Interviewer: The target is a relaxase/mobilization nuclease domain-containing protein from Vibrio parahaemolyticus.

Its sequence: KRWFLMLVKFFKPTASKGVTGGIDYLLGDKNRSEKPELLSGNPDVTRQLLHNSTFKNAYTTGCLSFAKEESDISKELQSNLMQSFEETLMSGLDASQYDCVWIKHTDKDGRLELNFHIVNTELNTGKRLQPYIHKFDMPRIETWKSLQNDLHQLSDPNAPERKRTLQLGNNNKKRNEVQAEIHNYLEECWIHNEINNRNDLINELNNLGIEITRTTKKAITIKVPEFEKPIRLKGELYNDNLEPCEKQIERQENRQREHDKEREQRIESNRSKLETLNQKIAEHRRKKYQPNAEEKYEVESIIDGSITSDFDTDLSVRLEHLESDNELLHEFISRVRESDKKPRWESNTLFDKEAAKEQLKR

The starting minibinder: MLRNAYAIFKSQLETLAALAGVSEEEFDEFMGVDDPEDVLEERKEEILERAEEFIEEVKKSGVSPFLEKVFKNILEDFKETLER

Computed backbone of the complex, before any changes:
């Protein structure tokens, strides 16, 4: 089975392409091998909401991106990932409070992208909605991503592909064939417990009438009459500490069990962390978007104080600039009181300094 | 012309109504279940009147000023399309 590797990307808004630039780009046919597929939402309404927005940065876009090898995941898993992501990103909001459109892309190489578009206006109040502010939300989204990657990963990582396998050099074909025949015979003996240590292996070579010219910790060199030059047999089978096949298999199984235990511990830890982070943003959003609440100047301190994780999963993310551009400084004055983008599949890293700065100005 | 304009408008109106808490049954009651392909020129004033009445009823339910503006703008776009 294979590693599940999903990336989360947030795109830079492009004000120069008009307020509908994001949704129009995601639905456009230009330069795509397959037509975009609308999965959910009504873009005609999305465009109307955008035209009526008073905010400079009217929308948030991004995607769930998969490697080519992972682009054959079921429609059910795709739907579950989109639902889980949306619930995480929009924690504390009912579906009636925001507009979200999902659009499927498949690129030239067959890579799957599940794109989202969210209007940056909360619909019950008309107030500015910021689905993602990198400095404050990155830990939460990364936690969600890590959790999903662990939940869908195989318990059996790439099997140790025949570590006991003969290591062939750049020899000619006949030499490699002879070497492989000898190796295969010895390996069968090892699998069937006729060889259980190095001495057994040496005895079996002697029984074959094969001269051993040298032994080292990691290799056995043999002389075969067909060739003037000795053949150096390398691989785990030829180590001086060779042990019975069953014991090596048992050791590999123990390592796999320890790996699986660590994944389960990560899942438990990440579930708890995600729940806490989601609750904090949900509480903030419930207070901000109460139907009859007076508009009040807000301080982002409750989000800021609970987000201390500083990690990067697959793409480089730089956090140092967000601390210097802290939105709380902009909010101080108010106390007295949220981008043409190249094709979406040529995405930015999870951290985009320009996108983060634009979101903070919202 | 009328069919396409009505199809787009009805879709927009239904979606916005759902965001404002209006059920599919309630929407169908006010706007009717007419297939856009069956909409004839002589019915355009009837359709517009139903839409205006529906939007007014939704406004009474207490939608945000933002959504009120959106409802107004889609109605005006529809009216302009009908007049041209």
């Amino acid at each position: 089975k294979r590693w599940f590797l999903m990336l989360v990307k947030f795109f830079k808004p492009t004000a120069s392409k008009g307020v509908t630039g994001g949704i129009d780009y995601l639905l456009g046919d230009k330069n795509r091998s397959e037509k975009p597929e609308l999965l959910s939402g009504n873009p005609d309404v999305t465009r109307q909401l955008l035209h009526n927005s008073t905010f400079k940065n009217a929308y948030t876009t991004g995607c769930l991106s998969f490697a080519k090898e992972e682009s054959d995941i079921s429609k059910e898993l795709q739907s579950n990932l989109m639902q889980s992501f949306e619930e995480t990103l929009m924690s504390g909001l009912d579906a009636s409070q925001y507009d979200c459109v999902w659009i499927k892309h498949t690129d030239k190489d067959g890579r799957l992208e599940l794109n989202f578009h969210i209007v940056n206006t909360e619909l019950n109040t008309g107030k500015r909605l910021q689905p993602y502010i990198h400095k404050f939300d990155m830990p939460r989204i990364e936690t969600w991503k890590s959790l999903q990657n662990d939940l869908h990963q195989l318990s059996d990582p790439n099997a140790p592909e025949r570590k006991r396998t003969l290591q062939l050099g750049n020899n000619n074909k006949k030499r490699n064939e002879v070497q492989a025949e000898i190796h295969n015979y010895l390996e069968e003996c090892w699998i069937h417990n006729e060889i259980n240590n190095r001495n057994d292996l040496i005895n079996e070579l002697n029984n074959l009438g094969i001269e051993i010219t040298r032994t080292t910790k990691k290799a056995i060199t043999i002389k075969v009459p067909e060739f003037e030059k000795p053949i150096r047999l390398k691989g785990e089978l030829y180590n001086d500490n060779l042990e019975p096949c069953e014991k090596q298999i048992e050791r590999q199984e123990n390592r796999q069990r320890e790996h699986d235990k660590e994944r389960e511990q990560r899942i438990e830890s990440n579930r708890s962390k995600l729940e806490t982070l989601n609750q904090k943003i949900a509480e903030h959003r419930r207070k901000k978007y109460q139907p009859n609440a007076e508009e009040k100047y807000e301080v982002e301190s409750i989000i800021d104080g609970s987000i201390t994780s500083d990690f990067d999963t697959d793409l480089s993310v730089r956090l140092e600039h967000l601390e210097s551009d802290n939105e709380l400084l902009h909010e101080f004055i108010s106390r007295v009181r949220e981008s043409d983008k190249k094709p979406r599949w040529e995405s930015n890293t999870l951290f985009d300094k320009e996108a983060a700065k634009e979101q903070l100005k919202r | 012309m009328l069919r396409n304009a009505y199809a787009i408008f009805k879709s927009q109106l239904e979606t916005l109504a759902a965001l404002a808490g209006v059920s599919e049954e309630e929407f169908d009651e006010f706007m009717g279940v007419d297939d856009p392909e069956d909409v004839l020129e002589e019915r355009k004033e009837e359709i517009l009147e139903r839409a205006e009445e529906f939007i007014e009823e939704v406004k009474k339910s207490g939608v945000s000023p933002f959504l009120e503006k959106v409802f107004k703008n889609i109605l005006e776009d529809f009216k302009e399309t009908l007049e041209r």

Designer: Every structure here is generated by a model, and every effect on binding is predicted from those structures rather than measured.

Interviewer: The first step is N73S, in the binder's fourth helix. How does it fare?

Designer: It ranks higher than the starting design and becomes the template, the design on which further changes are made. Binder N73 hydrogen-bonds to target N52, whereas the shorter serine bonds to target Q48. Binder K69 also gains a hydrogen bond to the backbone of target N52, so the benefit may come from this rearranged polar network.

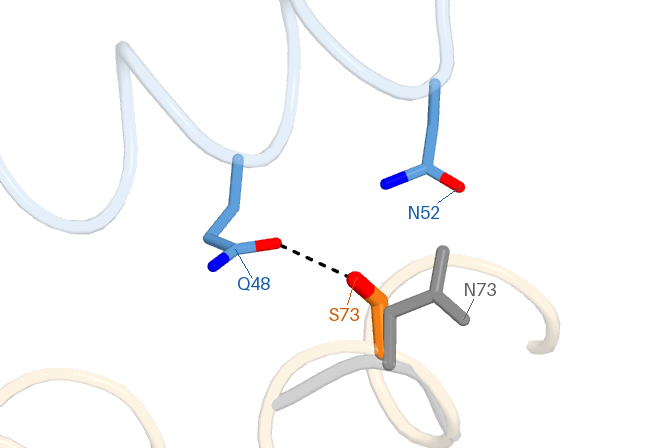
N73S near target Q48 and N52, with the old binder laid onto the new pose, the old side chain in gray, the new in orange and target residues in blue. Throughout, dashed lines are the polar contacts of just the one model drawn; a bond that most other predictions lack is treated as absent in the text.

Interviewer: What about I74T, right next door?

Designer: The design ranks higher, and T74 joins the template. Isoleucine only rests against target Q48. Threonine, similarly branched but carrying a hydroxyl, keeps that contact and adds a hydrogen bond, which probably suits the glutamine's polar amide. Binder V70 now meets Q48 too, although binder K69 loses its new backbone bond.

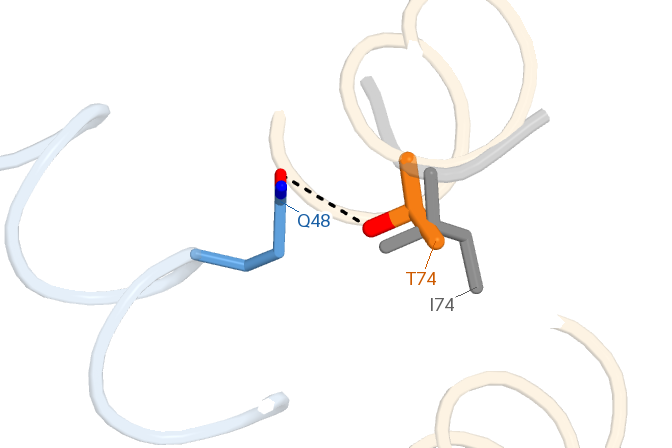
I74T beside target Q48.

Interviewer: Over in the binder's first helix, what does I8V do?

Designer: It ranks about level, so the template keeps I8. Both side chains lie against target D44, suggesting that isoleucine's extra carbon contributes little there.

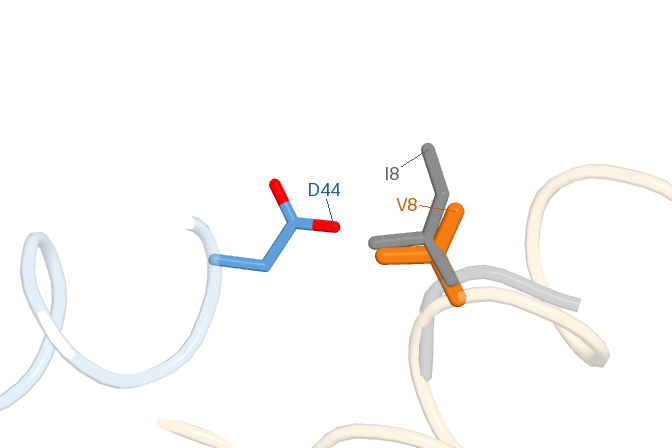
I8V next to target D44.

Interviewer: And L19Q in the first helix, paired with D77R in the fourth?

Designer: That pair ranks far lower and is dropped. Binder L19 sits against target S96 and L123, but glutamine retains only S96. Binder D77 hydrogen-bonds to target Q48, while the longer, oppositely charged arginine merely grazes target Q48 and H51. Losing either the hydrophobic contact with L123 or the bond to Q48 could hurt, and this step cannot separate them.

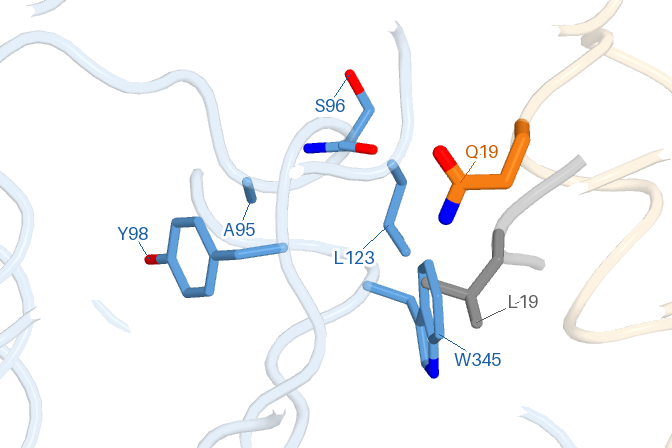
L19Q with target A95, S96, Y98 and L123.

Interviewer: Suppose I8F, Q12T and L16M in the first helix come with F66Y in the fourth?

Designer: Together they rank far lower, leaving the template as it is. Binder Q12 in the template touches target D44 and V45 and hydrogen-bonds to the D44 backbone, but the shorter threonine reaches only V45. The bulky binder F8 hardly meets D44 either. Binder M16 preserves the V45 contact, and binder Y66 keeps phenylalanine's neighbors while adding a hydrogen bond to the backbone of target L49. The loosened hold around D44 is a plausible cause, though no single change can be blamed.

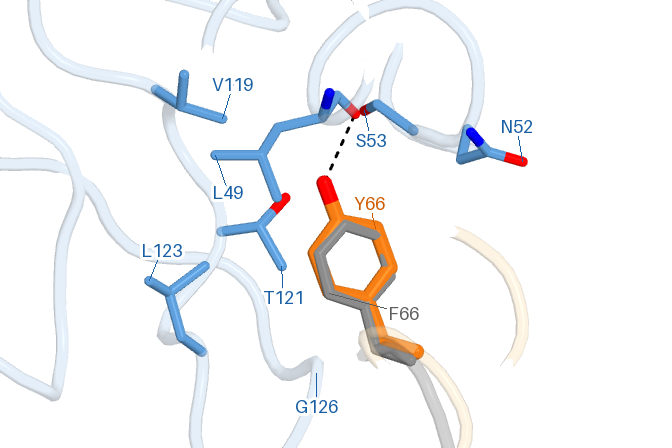
F66Y among target L49, N52, T121, L123 and G126.

Interviewer: How does K69R, in the fourth helix, compare?

Designer: The ranking is essentially unchanged, and the template retains lysine. K69 leans on target N52, while arginine, also positive, hydrogen-bonds to that residue's backbone as the binder shifts its pose. A new hydrogen bond does not necessarily bring a net gain.

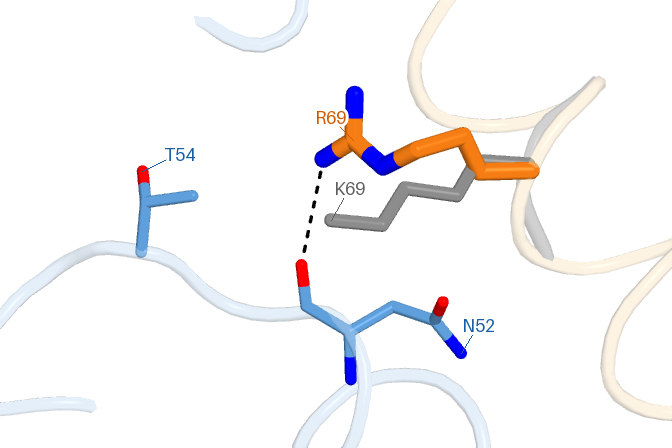
K69R near target N52 and T54.

Interviewer: What happens with Q12Y and T15Q in the first helix, plus L67N and V70D in the fourth?

Designer: This variant ranks far lower and is set aside. It cannot be placed reliably on the target, so its contacts are unknown. In the template, binder Q12 bonds to the backbone of target D44, and binder T15 to target N42. Binder L67 touches target L123, and binder V70 nestles among target Q48, L49 and N52. Putting an amide and a charge against those leucines may be costly, as may enlarging two hydrogen-bonding residues, but the effects are entangled.

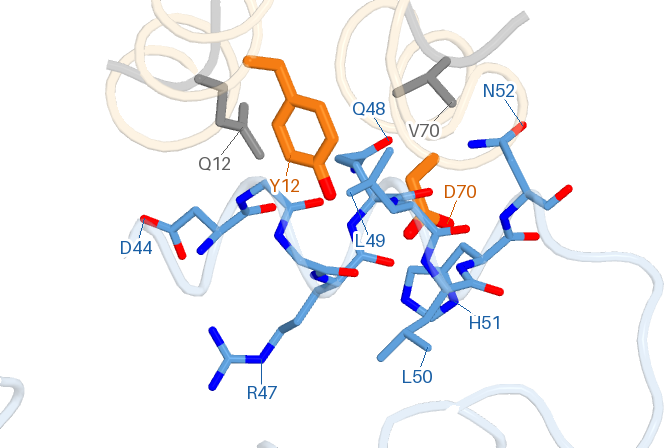
Q12Y and V70D, with the variant laid onto the earlier design's pose, along target residues D44 through N52.

Interviewer: Where does L19K in the first helix with K69N in the fourth land?

Designer: It ranks higher, and both changes enter the template. Binder K19 gives up leucine's contact with target S96 but still lies against target L123. It also packs against target D99, forms a salt bridge with it, and hydrogen-bonds to the backbone of target Y98. Lysine seems suited to this spot, offering a hydrocarbon stem to the leucine and a positive tip to the aspartate. Binder N69, meanwhile, only brushes target N52. The contacts point toward K19 as the source of the gain, but neither change is isolated.

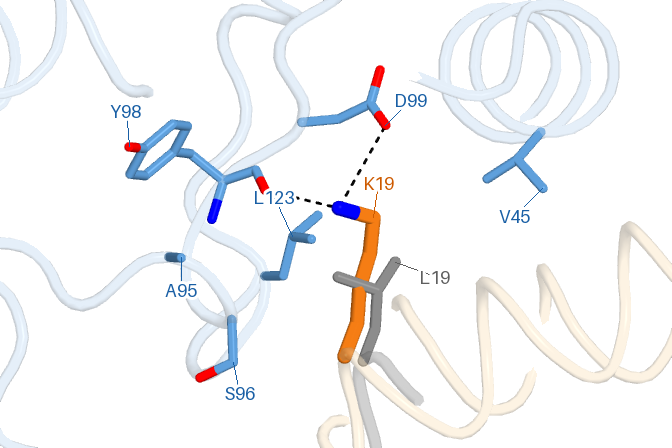
L19K with target S96, Y98, D99 and L123.

Interviewer: What comes of L67M, in the fourth helix?

Designer: It ranks neither appreciably higher nor lower, so L67 stays. Methionine covers target L123 as leucine does, and either hydrophobic side chain appears adequate.

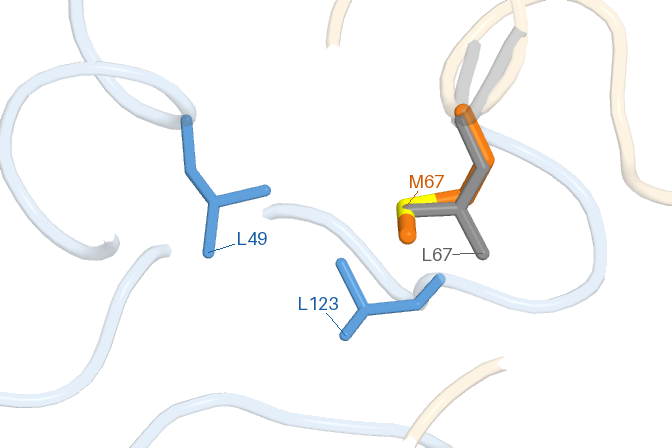
L67M near target L49 and L123.

Interviewer: And L16I, in the first helix?

Designer: That one ranks lower and is not kept. Both isomers contact target V45, but with isoleucine, binder S11 loses its backbone hydrogen bond to target N42. Branching closer to the main chain may nudge how the helix sits, so even a conservative change can be felt some distance away.

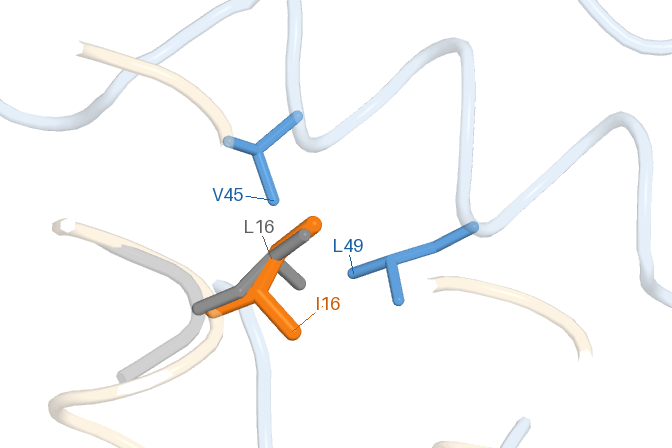
L16I beside target V45 and L49.

Interviewer: How about S11G in the first helix together with E76K in the fourth?

Designer: They rank about the same as the template, which takes neither. Glycine loses serine's side-chain hydrogen bond to target N42 but preserves the backbone one. Binder position 76 makes no lasting target contact with either charge. The serine hydroxyl therefore looks dispensable, unless the two changes offset each other.

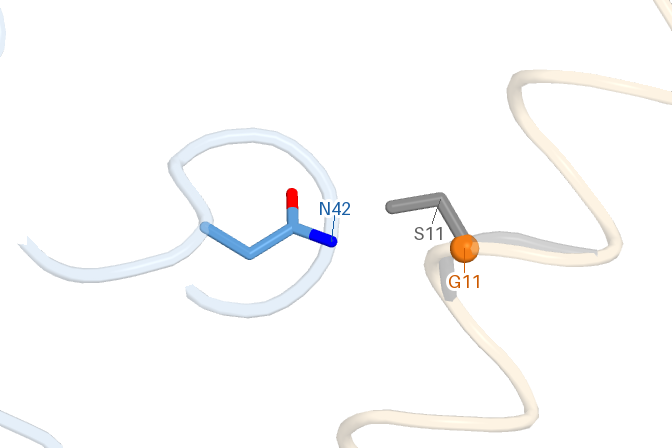
S11G next to target N42.

Interviewer: What does Q12R, in the first helix, do alone?

Designer: The design ranks far lower, so Q12 remains. Arginine still touches target D44 and V45 and even forms a salt bridge with D44. However, glutamine's hydrogen bond to the D44 backbone disappears, as does the contact between binder I8 and D44. I infer that glutamine's fit matters more here than pairing opposite charges.

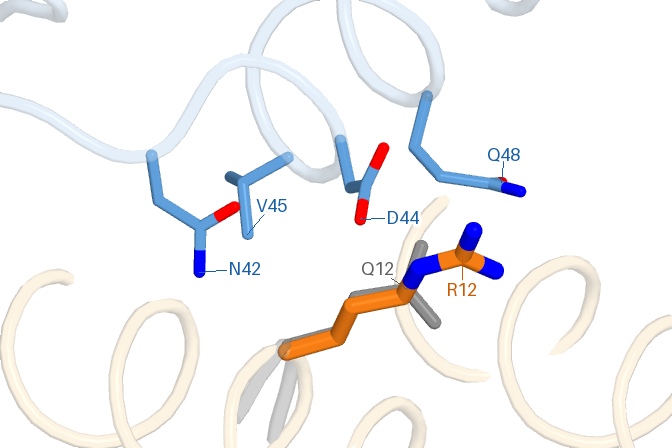
Q12R among target N42, D44, V45 and Q48.

Interviewer: Take S11N, A18N and K19S in the first helix, with L67I in the fourth. What is the result?

Designer: These rank far lower, and none is carried forward. Binder S19 loses lysine's contacts with target Y98, D99 and L123 and scarcely reaches target S96. Binder N11 lacks serine's hydrogen bonds to target N42, and binder N18 loses alanine's faint touch on S96. Binder I67 still meets L123, but the pose moves and binder S73 no longer bonds to target Q48. With several anchors gone at once, the drop cannot be assigned to one change.

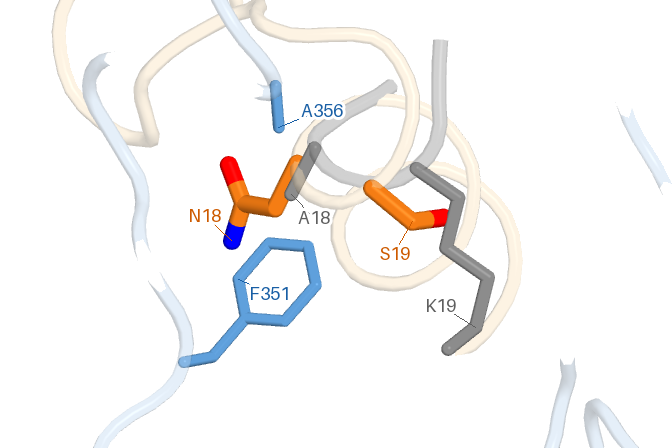
K19S and A18N, with the old binder laid onto the new pose, near target F351 and A356.

Interviewer: What about D28E in the second helix, V33K and D34Y in a loop, and E57F in the third helix?

Designer: The combination ranks higher and becomes the template. None of these binder positions has a consistent contact with the target before or after, so the contacts do not explain the gain.

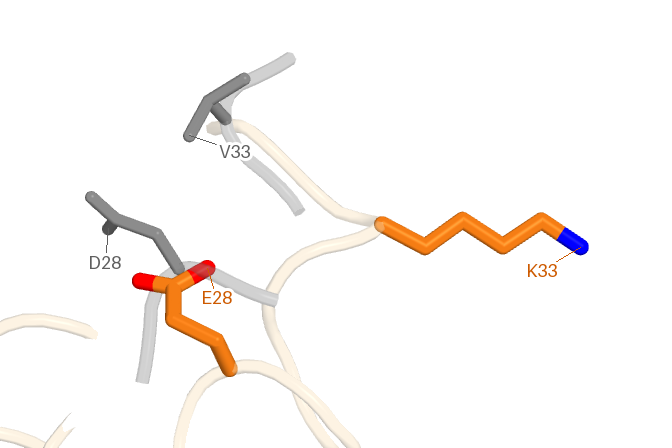
D28E and V33K, with no target residue close enough to be drawn.

Interviewer: Which design comes out best overall?

Designer: That latest template, which ranks far higher than the start and has a confidently predicted interface. It carries L19K, D28E, V33K, D34Y, E57F, K69N, N73S and I74T.

Its sequence: MLRNAYAIFKSQLETLAAKAGVSEEEFEEFMGKYDPEDVLEERKEEILERAEEFIEFVKKSGVSPFLENVFKSTLEDFKETLER

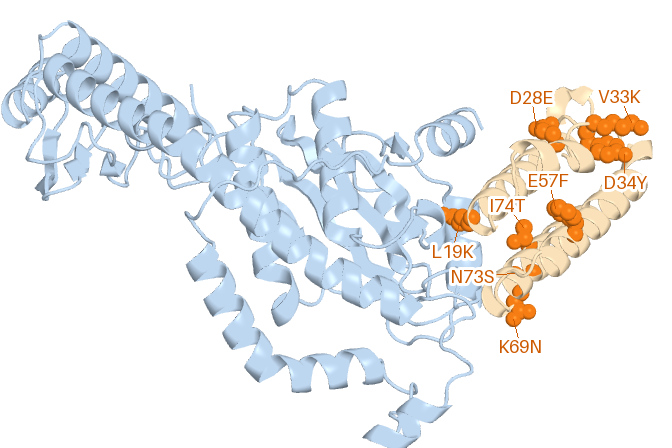
The whole final complex, with the target in pale blue, the binder in pale orange and side chains that differ from the start as orange spheres.

Interviewer: So what does this target want from a binder?

Designer: The predictions favor two helices that combine hydrophobic packing with closely fitted polar groups. On the binder's first helix, that means glutamine at 12 for the backbone of target D44, a small residue at 11 and threonine at 15 for target N42, and leucine at 16 against target V45. Lysine at 19 appears to suit target Y98, D99 and L123.

On the fourth helix, they favor an aromatic ring at 66 and hydrophobic side chains at 67 and 70 over target L49 and L123, with the binder's nearby loop residue S64 bonding to the L123 backbone. Short polar side chains, binder S73, T74 and D77, all hydrogen-bond to target Q48, and S73 also reaches target N52 in the final design.

The predictions tolerate valine at binder position 8, methionine at 67 and arginine at 69, but disfavor arginine at 12 and isoleucine at 16. With less certainty, since the changes come in groups, they also argue against glutamine or serine at 19, arginine at 77, and polar replacements at 67 and 70.